# Fitting a nanobody to a DUF2442 domain

How does a binder grip a surface that mixes charge, small hydrophobic side chains and exposed backbone? Polar groups that give up water need new partners, while nonpolar groups need a close fit. The target here, a DUF2442 domain-containing protein from a Calditrichota bacterium, poses this problem across a short helix and its neighboring strands.

Target sequence: MKKIVDVKVKKHFVIWLKYADGVSGEIDLSSYAKKGVFNIWDDSAVFANVSIGEFGELRWTDEVELCADALYLKLTGQKPEDLFKQLSKESVNA

Starting nanobody: EVQLVESGGGVVQPGGSLRLSCVASRITVREVAMAWYRQTPGNQRDWLATINRYGDLDYADSVKGRFTVSRDNAKNTVYLQMNSLRPEDTALYYCRDGPYKYWGQGTLVTVSS

Structure prediction before any mutation:
């Protein structure tokens, strides 16, 4: 699993992330904002209350989180197949 | 229970300044996002400004450049510095914590000639 190690809120719906492997960048999360549990993000203060969870995921509430691997794919443009190969290699090297 | 107490409201002329305070208990303001809102009668509360645990700041366009949010971690207090006040800034002002379960009672700001 790719691990998020730093996060900044740049503006409403926009975050900057850094991963343990040095990959970093900005992500616009506005496409999530109108779907289900993410509607709480319409409040800018709720969106700004992001933290990094124990497993490197992004968390906003106990019920609202985003998977670090999914965000990594969005940042890098990699195919899921390529990330699976990387994660398999990381597990072997641990 | 988390408790948020706003203060510093009052009557001021247009162009004037006020500083609002939000004293928190049973929550640490450095560890969550803290935000300011305001409300006029018959309307929903409008978000104004946020400061999060990382020090990231965000402001509503209507107050950007005039209002500044800050915090004093030793006093567990968040501030809203309001400059260049206008009659349309007249409202009840609230602070809110990051989990968004709690509101303070609000402090009234009146801007009138």
């Amino acid at each position: 699993m790719k691990k998020i190690v730093d996060v900044k809120v740049k503006k409403h719906f926009v975050i900057w992330l850094k991963y343990a492997d040095g990959v970093s960048g900005e992500i616009d999360l506005s496409s999530y904002a109108k779907k289900g549990v993410f509607n709480i993000w319409d409040d800018s203060a709720v969106f700004a209350n992001v933290s990094i969870g124990e497993f490197g995921e992004l968390r906003w509430t106990d019920e609202v989180e985003l998977c670090a691997d999914a965000l990594y794919l969005k940042l890098t443009g990699q195919k899921p197949e390529d990330l699976f190969k990387q994660l398999s290699k990381e597990s072997v090297n641990a | 229970e988390v408790q948020l107490v706003e203060s510093g409201g009052g009557v001021v002329q247009p162009g004037g300044s006020l500083r609002l305070s939000c004293v928190a208990s049973r929550i640490t303001v450095r560890e969550v996002a803290m935000a300011w809102y305001r409300q006029t009668p018959g309307n929903q509360r409008d978000w104004l400004a946020t400061i999060n645990r990382y020090g990231d700041l965000d402001y509503a366009d209507s107050v950007k450049g005039r209002f500044t949010v800050s915090r004093d971690n030793a006093k567990n207090t968040v501030y809203l510095q309001m400059n260049s006040l206008r009659p349309e800034d007249t409202a009840l002002y609230y602070c809110r914590d990051g989990p968004y379960k709690y509101w303070g009672q609000g402090t009234l700001v009146t801007v009138s000639s």

All structures and binding outcomes here are computed, not measured. Residues are numbered sequentially along each chain, without an antibody numbering scheme. Every edit is in the nanobody, and each candidate is compared with the parent, the best design so far.

## CDR1 and CDR2 at the helix and strand

In CDR1, Val32 grazes target Asn49, while Ala33 rests against target Ala48 and Asn49 and hydrogen-bonds to the latter through its backbone. CDR2's Asp58 skims target Lys11 and His12, and CDR3's Tyr100 has no steady contact. Are V32Q, A33Y, D58H and Y100F together likely to gain or lose affinity?

Prediction: Likely to lose a great deal. No reliable binding arrangement emerges. Tyrosine may overcrowd the snug site at position 33, but the edits cannot be judged separately.

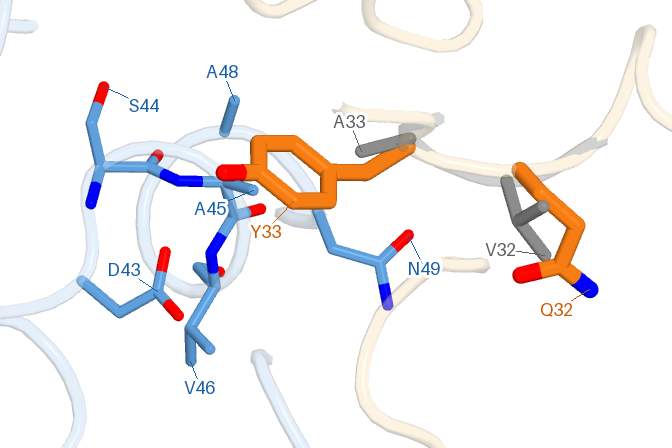
A33Y and V32Q overlaid on the parent's pose near target Ala48 and Asn49, with old side chains gray, new ones orange and target residues blue. Only one of the repeated predictions is pictured each time, with dashes for its possible hydrogen bonds; a bond that most other predictions lack is treated as absent in the text.

CDR2's Thr50 lightly touches Ser44, Ala45 and Ala48 on the target helix. What would you expect T50I to do to binding, if anything?

Prediction: Probably weaken it severely. The complex becomes uncertain. Isoleucine adds bulk and removes a hydroxyl, and either could be costly so close to the helix.

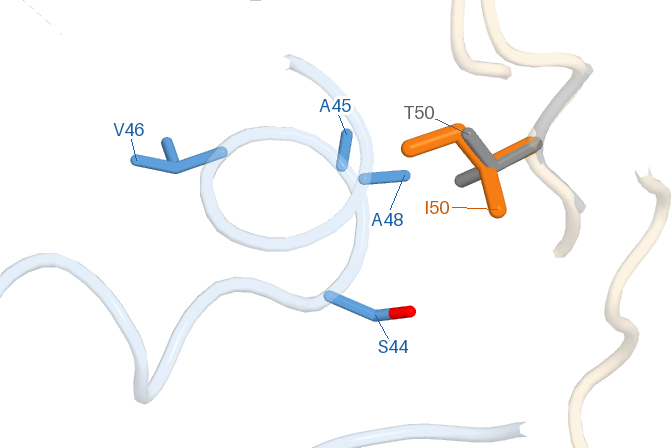
T50I overlaid on the parent's pose beside target Ser44, Ala45 and Ala48.

Asp58 sits at the edge of target Lys11 and His12, and CDR3's Pro99 brushes target Asn49. D58L with P99R: keep or toss?

Prediction: Keep; modelled binding improves. Leu58 settles against target Val9 and Lys11, while Arg99 only brushes Asn49. Leucine plausibly suits valine and the hydrocarbon stem of lysine, although the pair shares the credit. Both edits enter the parent.

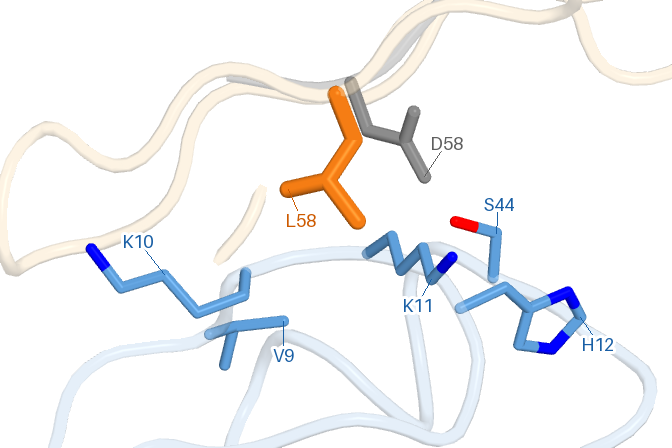
D58L beside target Val9, Lys11 and His12.

## CDR1 and CDR3 around the helix

CDR1's Glu31 makes only glancing contact with target Asn49. Does E31Y bring about stronger binding than the parent's?

Prediction: No; computed binding is about the same. Tyr31 is just as peripheral, which may explain the tolerance. Binder Tyr54 gains a backbone hydrogen bond to target Lys8 without evident benefit, and the parent stays.

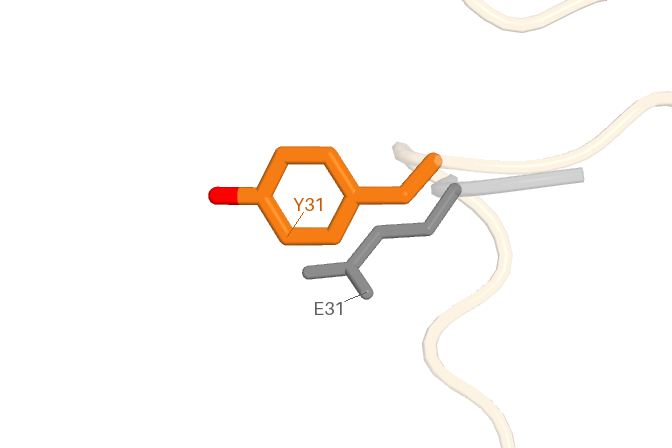
E31Y, with no target residue close enough to be drawn.

CDR3's Arg96 forms a salt bridge with target Asp43. Is R96L likely to gain or lose affinity?

Prediction: Likely to lose affinity. Leu96 only skirts target Asp43 and Ala45. A shorter, uncharged side chain cannot pair with the carboxylate, which probably accounts for the loss.

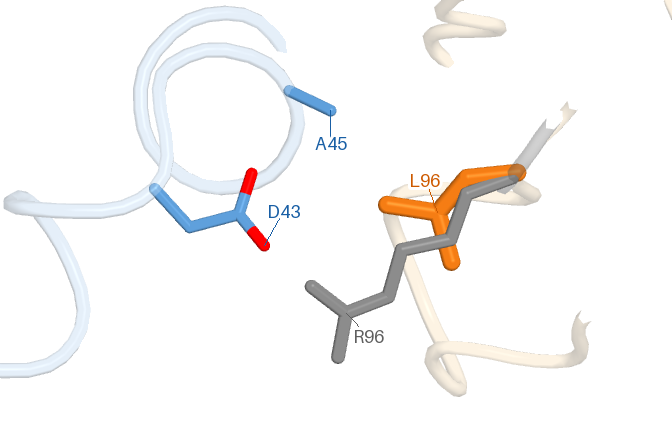
R96L near target Asp43 and Ala45.

CDR3's Gly98 lies loosely against target Ala45, Val46 and Asn49. What would you expect from G98T?

Prediction: Probably little change. Thr98 and binder Thr50 both come to rest on target Ala45. There seems to be room for a small side chain, but the added contact brings no clear gain, so Gly98 remains.

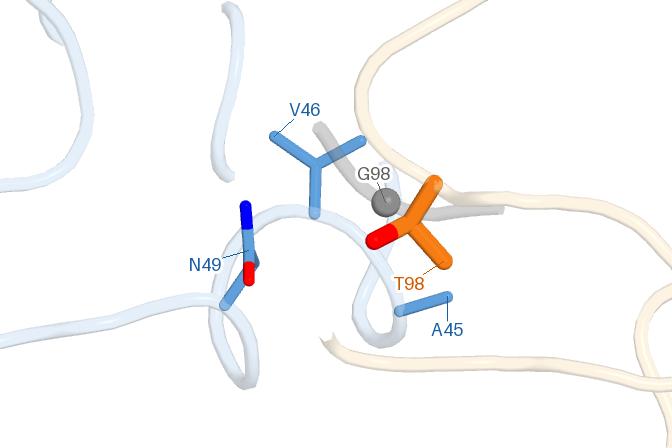
G98T near target Ala45, Val46 and Asn49.

## CDR2 and its neighbors along the strand

Leu58 lies against target Val9 and Lys11, and CDR3's Lys101 grazes target Ile40 and Val46. L58W with K101F: keep or toss?

Prediction: Toss; modelled binding worsens greatly. Trp58 meets target Val9 and Ala48 and hydrogen-bonds to Ser44, leaving Lys11, while Phe101 meets target Val46 and Thr61. These contacts do not explain the loss, though either ring might strain the fit.

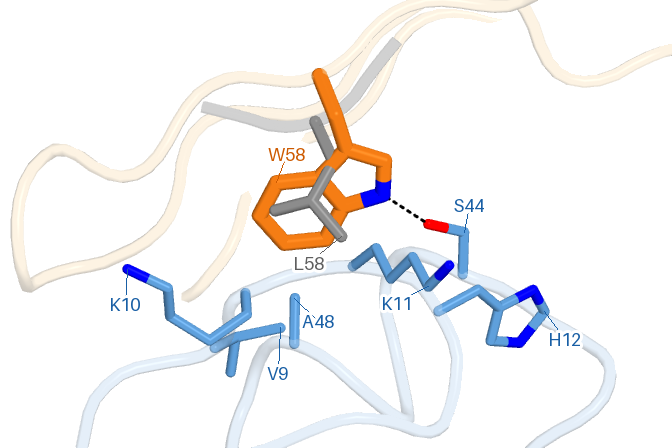
L58W among target Val9, Lys11, Ser44 and Ala48.

In CDR2, Asn52 touches target Ala48 and hydrogen-bonds to its backbone. Asp56 does likewise with target Val9 and also touches Lys8. Leu58 covers target Val9 and Lys11, and Arg96 pairs with target Asp43. Do N52V, D56R, L58E and R96I together strengthen binding?

Prediction: No, computed binding is far weaker, with no dependable pose. The edits remove several polar partners and put a positive charge near target Lys8. Any of these could contribute.

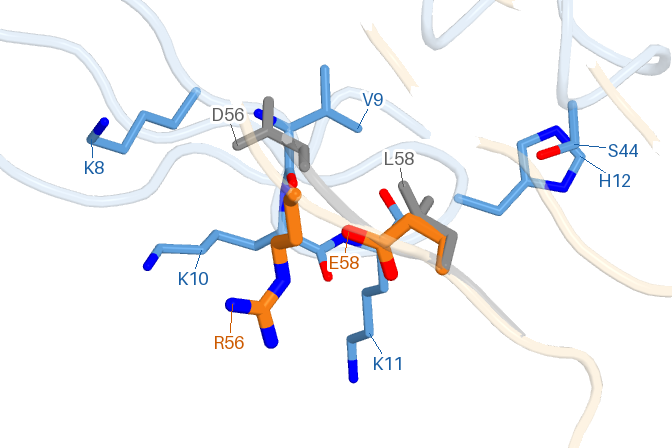
D56R and L58E overlaid on the parent's pose near target Lys8, Val9 and Lys11.

The parent's Leu58 contacts target Val9 and Lys11. Is L58Y alone likely to gain or lose affinity?

Prediction: Likely to lose much of it. The model cannot place this candidate with confidence. A rigid aromatic ring may fit poorly where leucine fits, which would also be consistent with the tryptophan candidate.

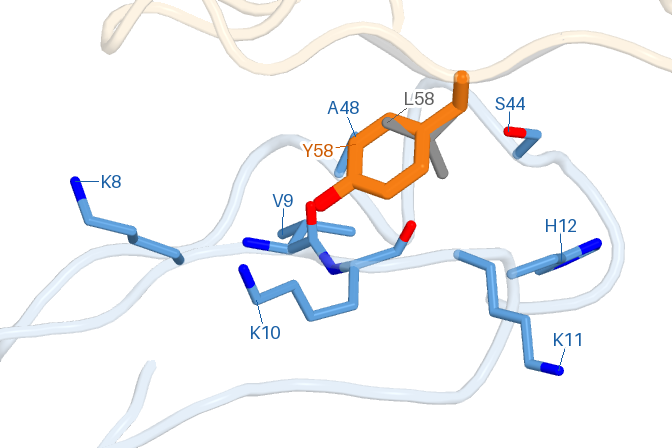
L58Y overlaid on the parent's pose near target Val9, Lys11 and Ser44.

Val32 and Arg99 brush target Asn49, CDR2's Arg53 skims target Val50 and Ser51, and Asp56 holds the target strand at Lys8 and Val9. What would V32F, R53N, D56I and R99W do to binding?

Prediction: Probably weaken it sharply. No trustworthy complex results. Isoleucine's side chain cannot reproduce the hydrogen bond from Asp56 to the Val9 backbone, but the new rings are also suspects.

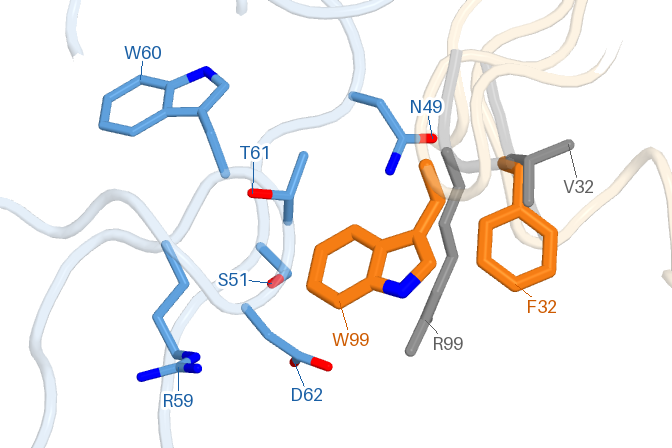
R99W and V32F near target Asn49, Trp60 and Asp62.

Leu58 offers target Val9 and Lys11 a nonpolar surface. L58N: keep or toss?

Prediction: Toss; modelled binding worsens. Asn58 trades that packing for a hydrogen bond to the Val9 backbone. Binder Arg53 moves against target Ser51, and binder Tyr54 loses its bond to the target's Val50 backbone. Since asparagine is close to leucine in size, nonpolar character appears to matter as well as fit.

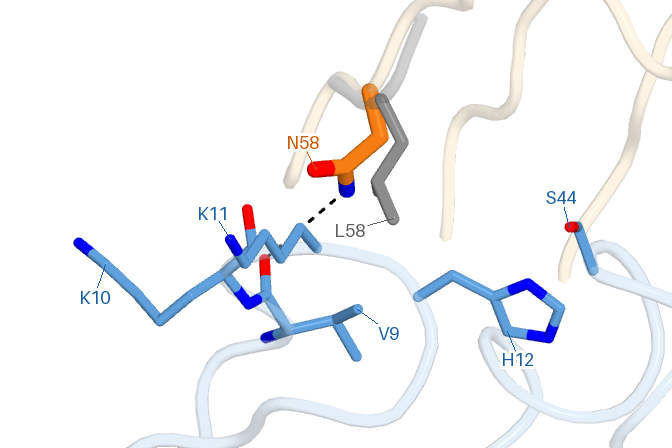
L58N beside target Val9 and Lys11.

CDR1's Ala35 and CDR2's Thr50 lightly touch the target helix around Ala45. Tyr54 leans on target Val7 and Val50 and hydrogen-bonds to the Val50 backbone, while Asp56 bonds to the target's Val9 backbone. Do A35L, T50Q, Y54K and D56N together strengthen binding?

Prediction: No, computed binding falls steeply, and the pose is unresolved. Crowding at the helix and loss of the ring against the valines are both plausible, inseparable causes.

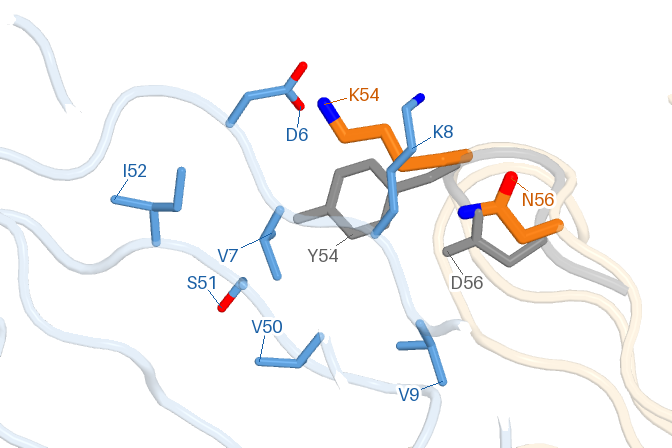
Y54K and D56N overlaid on the parent's pose near target Val7, Lys8, Val9 and Val50.

## CDR3, CDR1 and the rim of the site

Lys101 only just reaches target Ile40 and Val46. Is K101M likely to gain or lose affinity?

Prediction: Likely to gain affinity. Met101 nestles against Val46. Binder Arg96 also presses closer to target Asp43, and binder Arg99 forms a salt bridge with target Asp62. Methionine keeps a long, flexible chain without the charge, which probably suits this hydrophobic spot. K101M joins the parent.

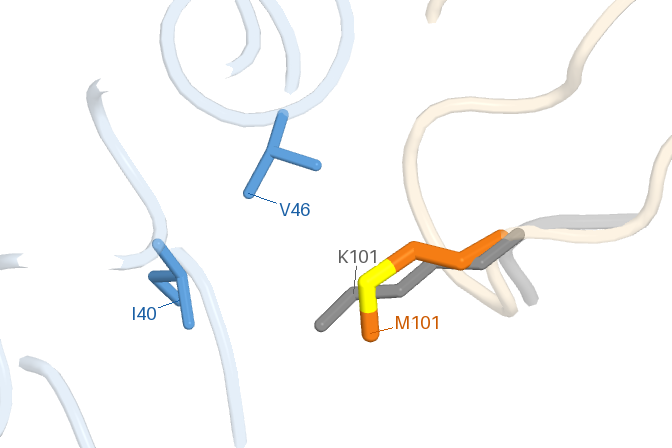
K101M beside target Ile40 and Val46.

Val32 still makes marginal contact with target Asn49. What would you expect V32A to do?

Prediction: Probably very little. Ala32 touches Asn49 just as lightly. The bridge from binder Arg99 to target Asp62 disappears, suggesting that it contributes little. The parent keeps Val32.

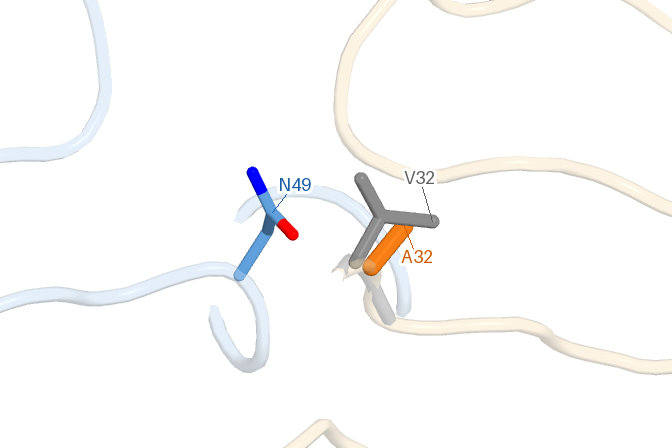
V32A near target Asn49.

Glu31 grazes target Asn49, CDR1's Met34 and CDR2's Leu57 have no steady contact, and Arg99 pairs with target Asp62. E31Y, M34F, L57I and R99K: keep or toss?

Prediction: Keep; modelled binding improves. Tyr31 and Lys99 brush target Asn49, Phe34 brushes target Ala45, and Ile57 stays out of contact. The binder's framework Trp47 gains a hydrogen bond to target Ser44, while Leu58 leaves target Val9. The contacts offer no clear explanation, though a subtle reseating of the loops is possible. All four edits carry forward.

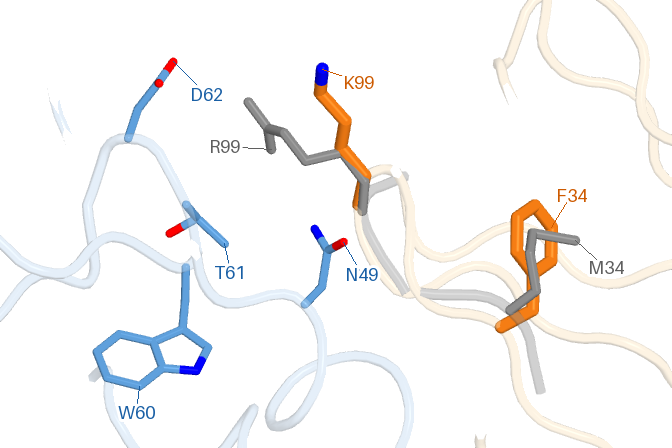
R99K and M34F, with target Asn49, Trp60, Thr61 and Asp62.

Ala35 now rests on target Ala45 and Leu58 on target Lys11. Arg53 skims target Val50 and Ser51, and Tyr54 holds target Val7 and Val50. Do A35M, R53Q, Y54N and L58K together strengthen binding?

Prediction: No, computed binding is much weaker, and no convincing pose remains. Added bulk at the helix, a missing ring and a lysine facing target Lys11 could each play a part.

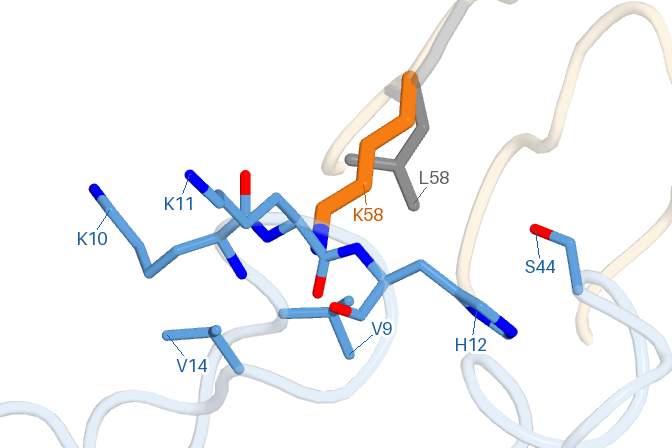
L58K overlaid on the parent's pose near target Val9, Lys11 and His12.

## What the target wants

The best design carries E31Y, M34F, L57I, D58L, P99K and K101M. It is predicted to bind far better than the start, with a confidently modelled interface.

Final nanobody: EVQLVESGGGVVQPGGSLRLSCVASRITVRYVAFAWYRQTPGNQRDWLATINRYGDILYADSVKGRFTVSRDNAKNTVYLQMNSLRPEDTALYYCRDGKYMYWGQGTLVTVSS

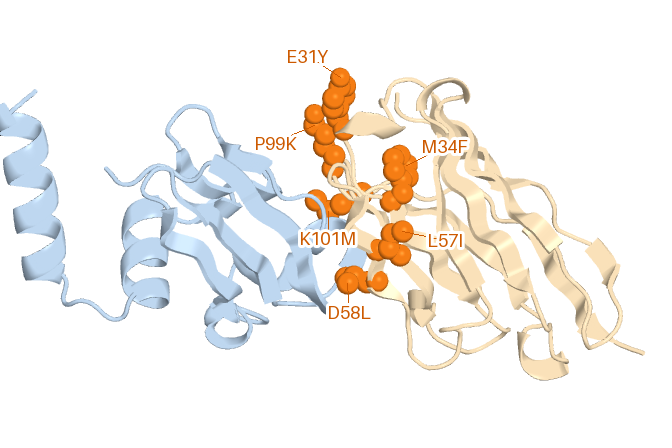
The final complex, with the target pale blue, the binder pale orange and side chains that differ from the start as orange spheres.

At the target helix, the predictions favor small binder residues: Ala33 against Ala48 and Asn49, Ala35 against Ala45, and Thr50, which now hydrogen-bonds to Ser44 alongside binder Trp47. Target Asp43 favors a positive partner at binder position 96, with a further hydrogen bond from framework Tyr37.

Binder Asn52, Tyr54 and Asp56 supply hydrogen bonds to the target backbone at Ala48, Val50 and Val9. They appear worth preserving, although they, like the two alanines, are only ever edited in groups.

At the edges, the predictions favor nonpolar, nonaromatic side chains: leucine at binder position 58 against target Lys11, and methionine at 101 against target Val46. Binder positions 31, 32 and 98 tolerate the single edits tried. The predictions argue against isoleucine at 50, an aromatic ring or asparagine at 58, loss of the charge at 96, and replacing several anchoring residues at once.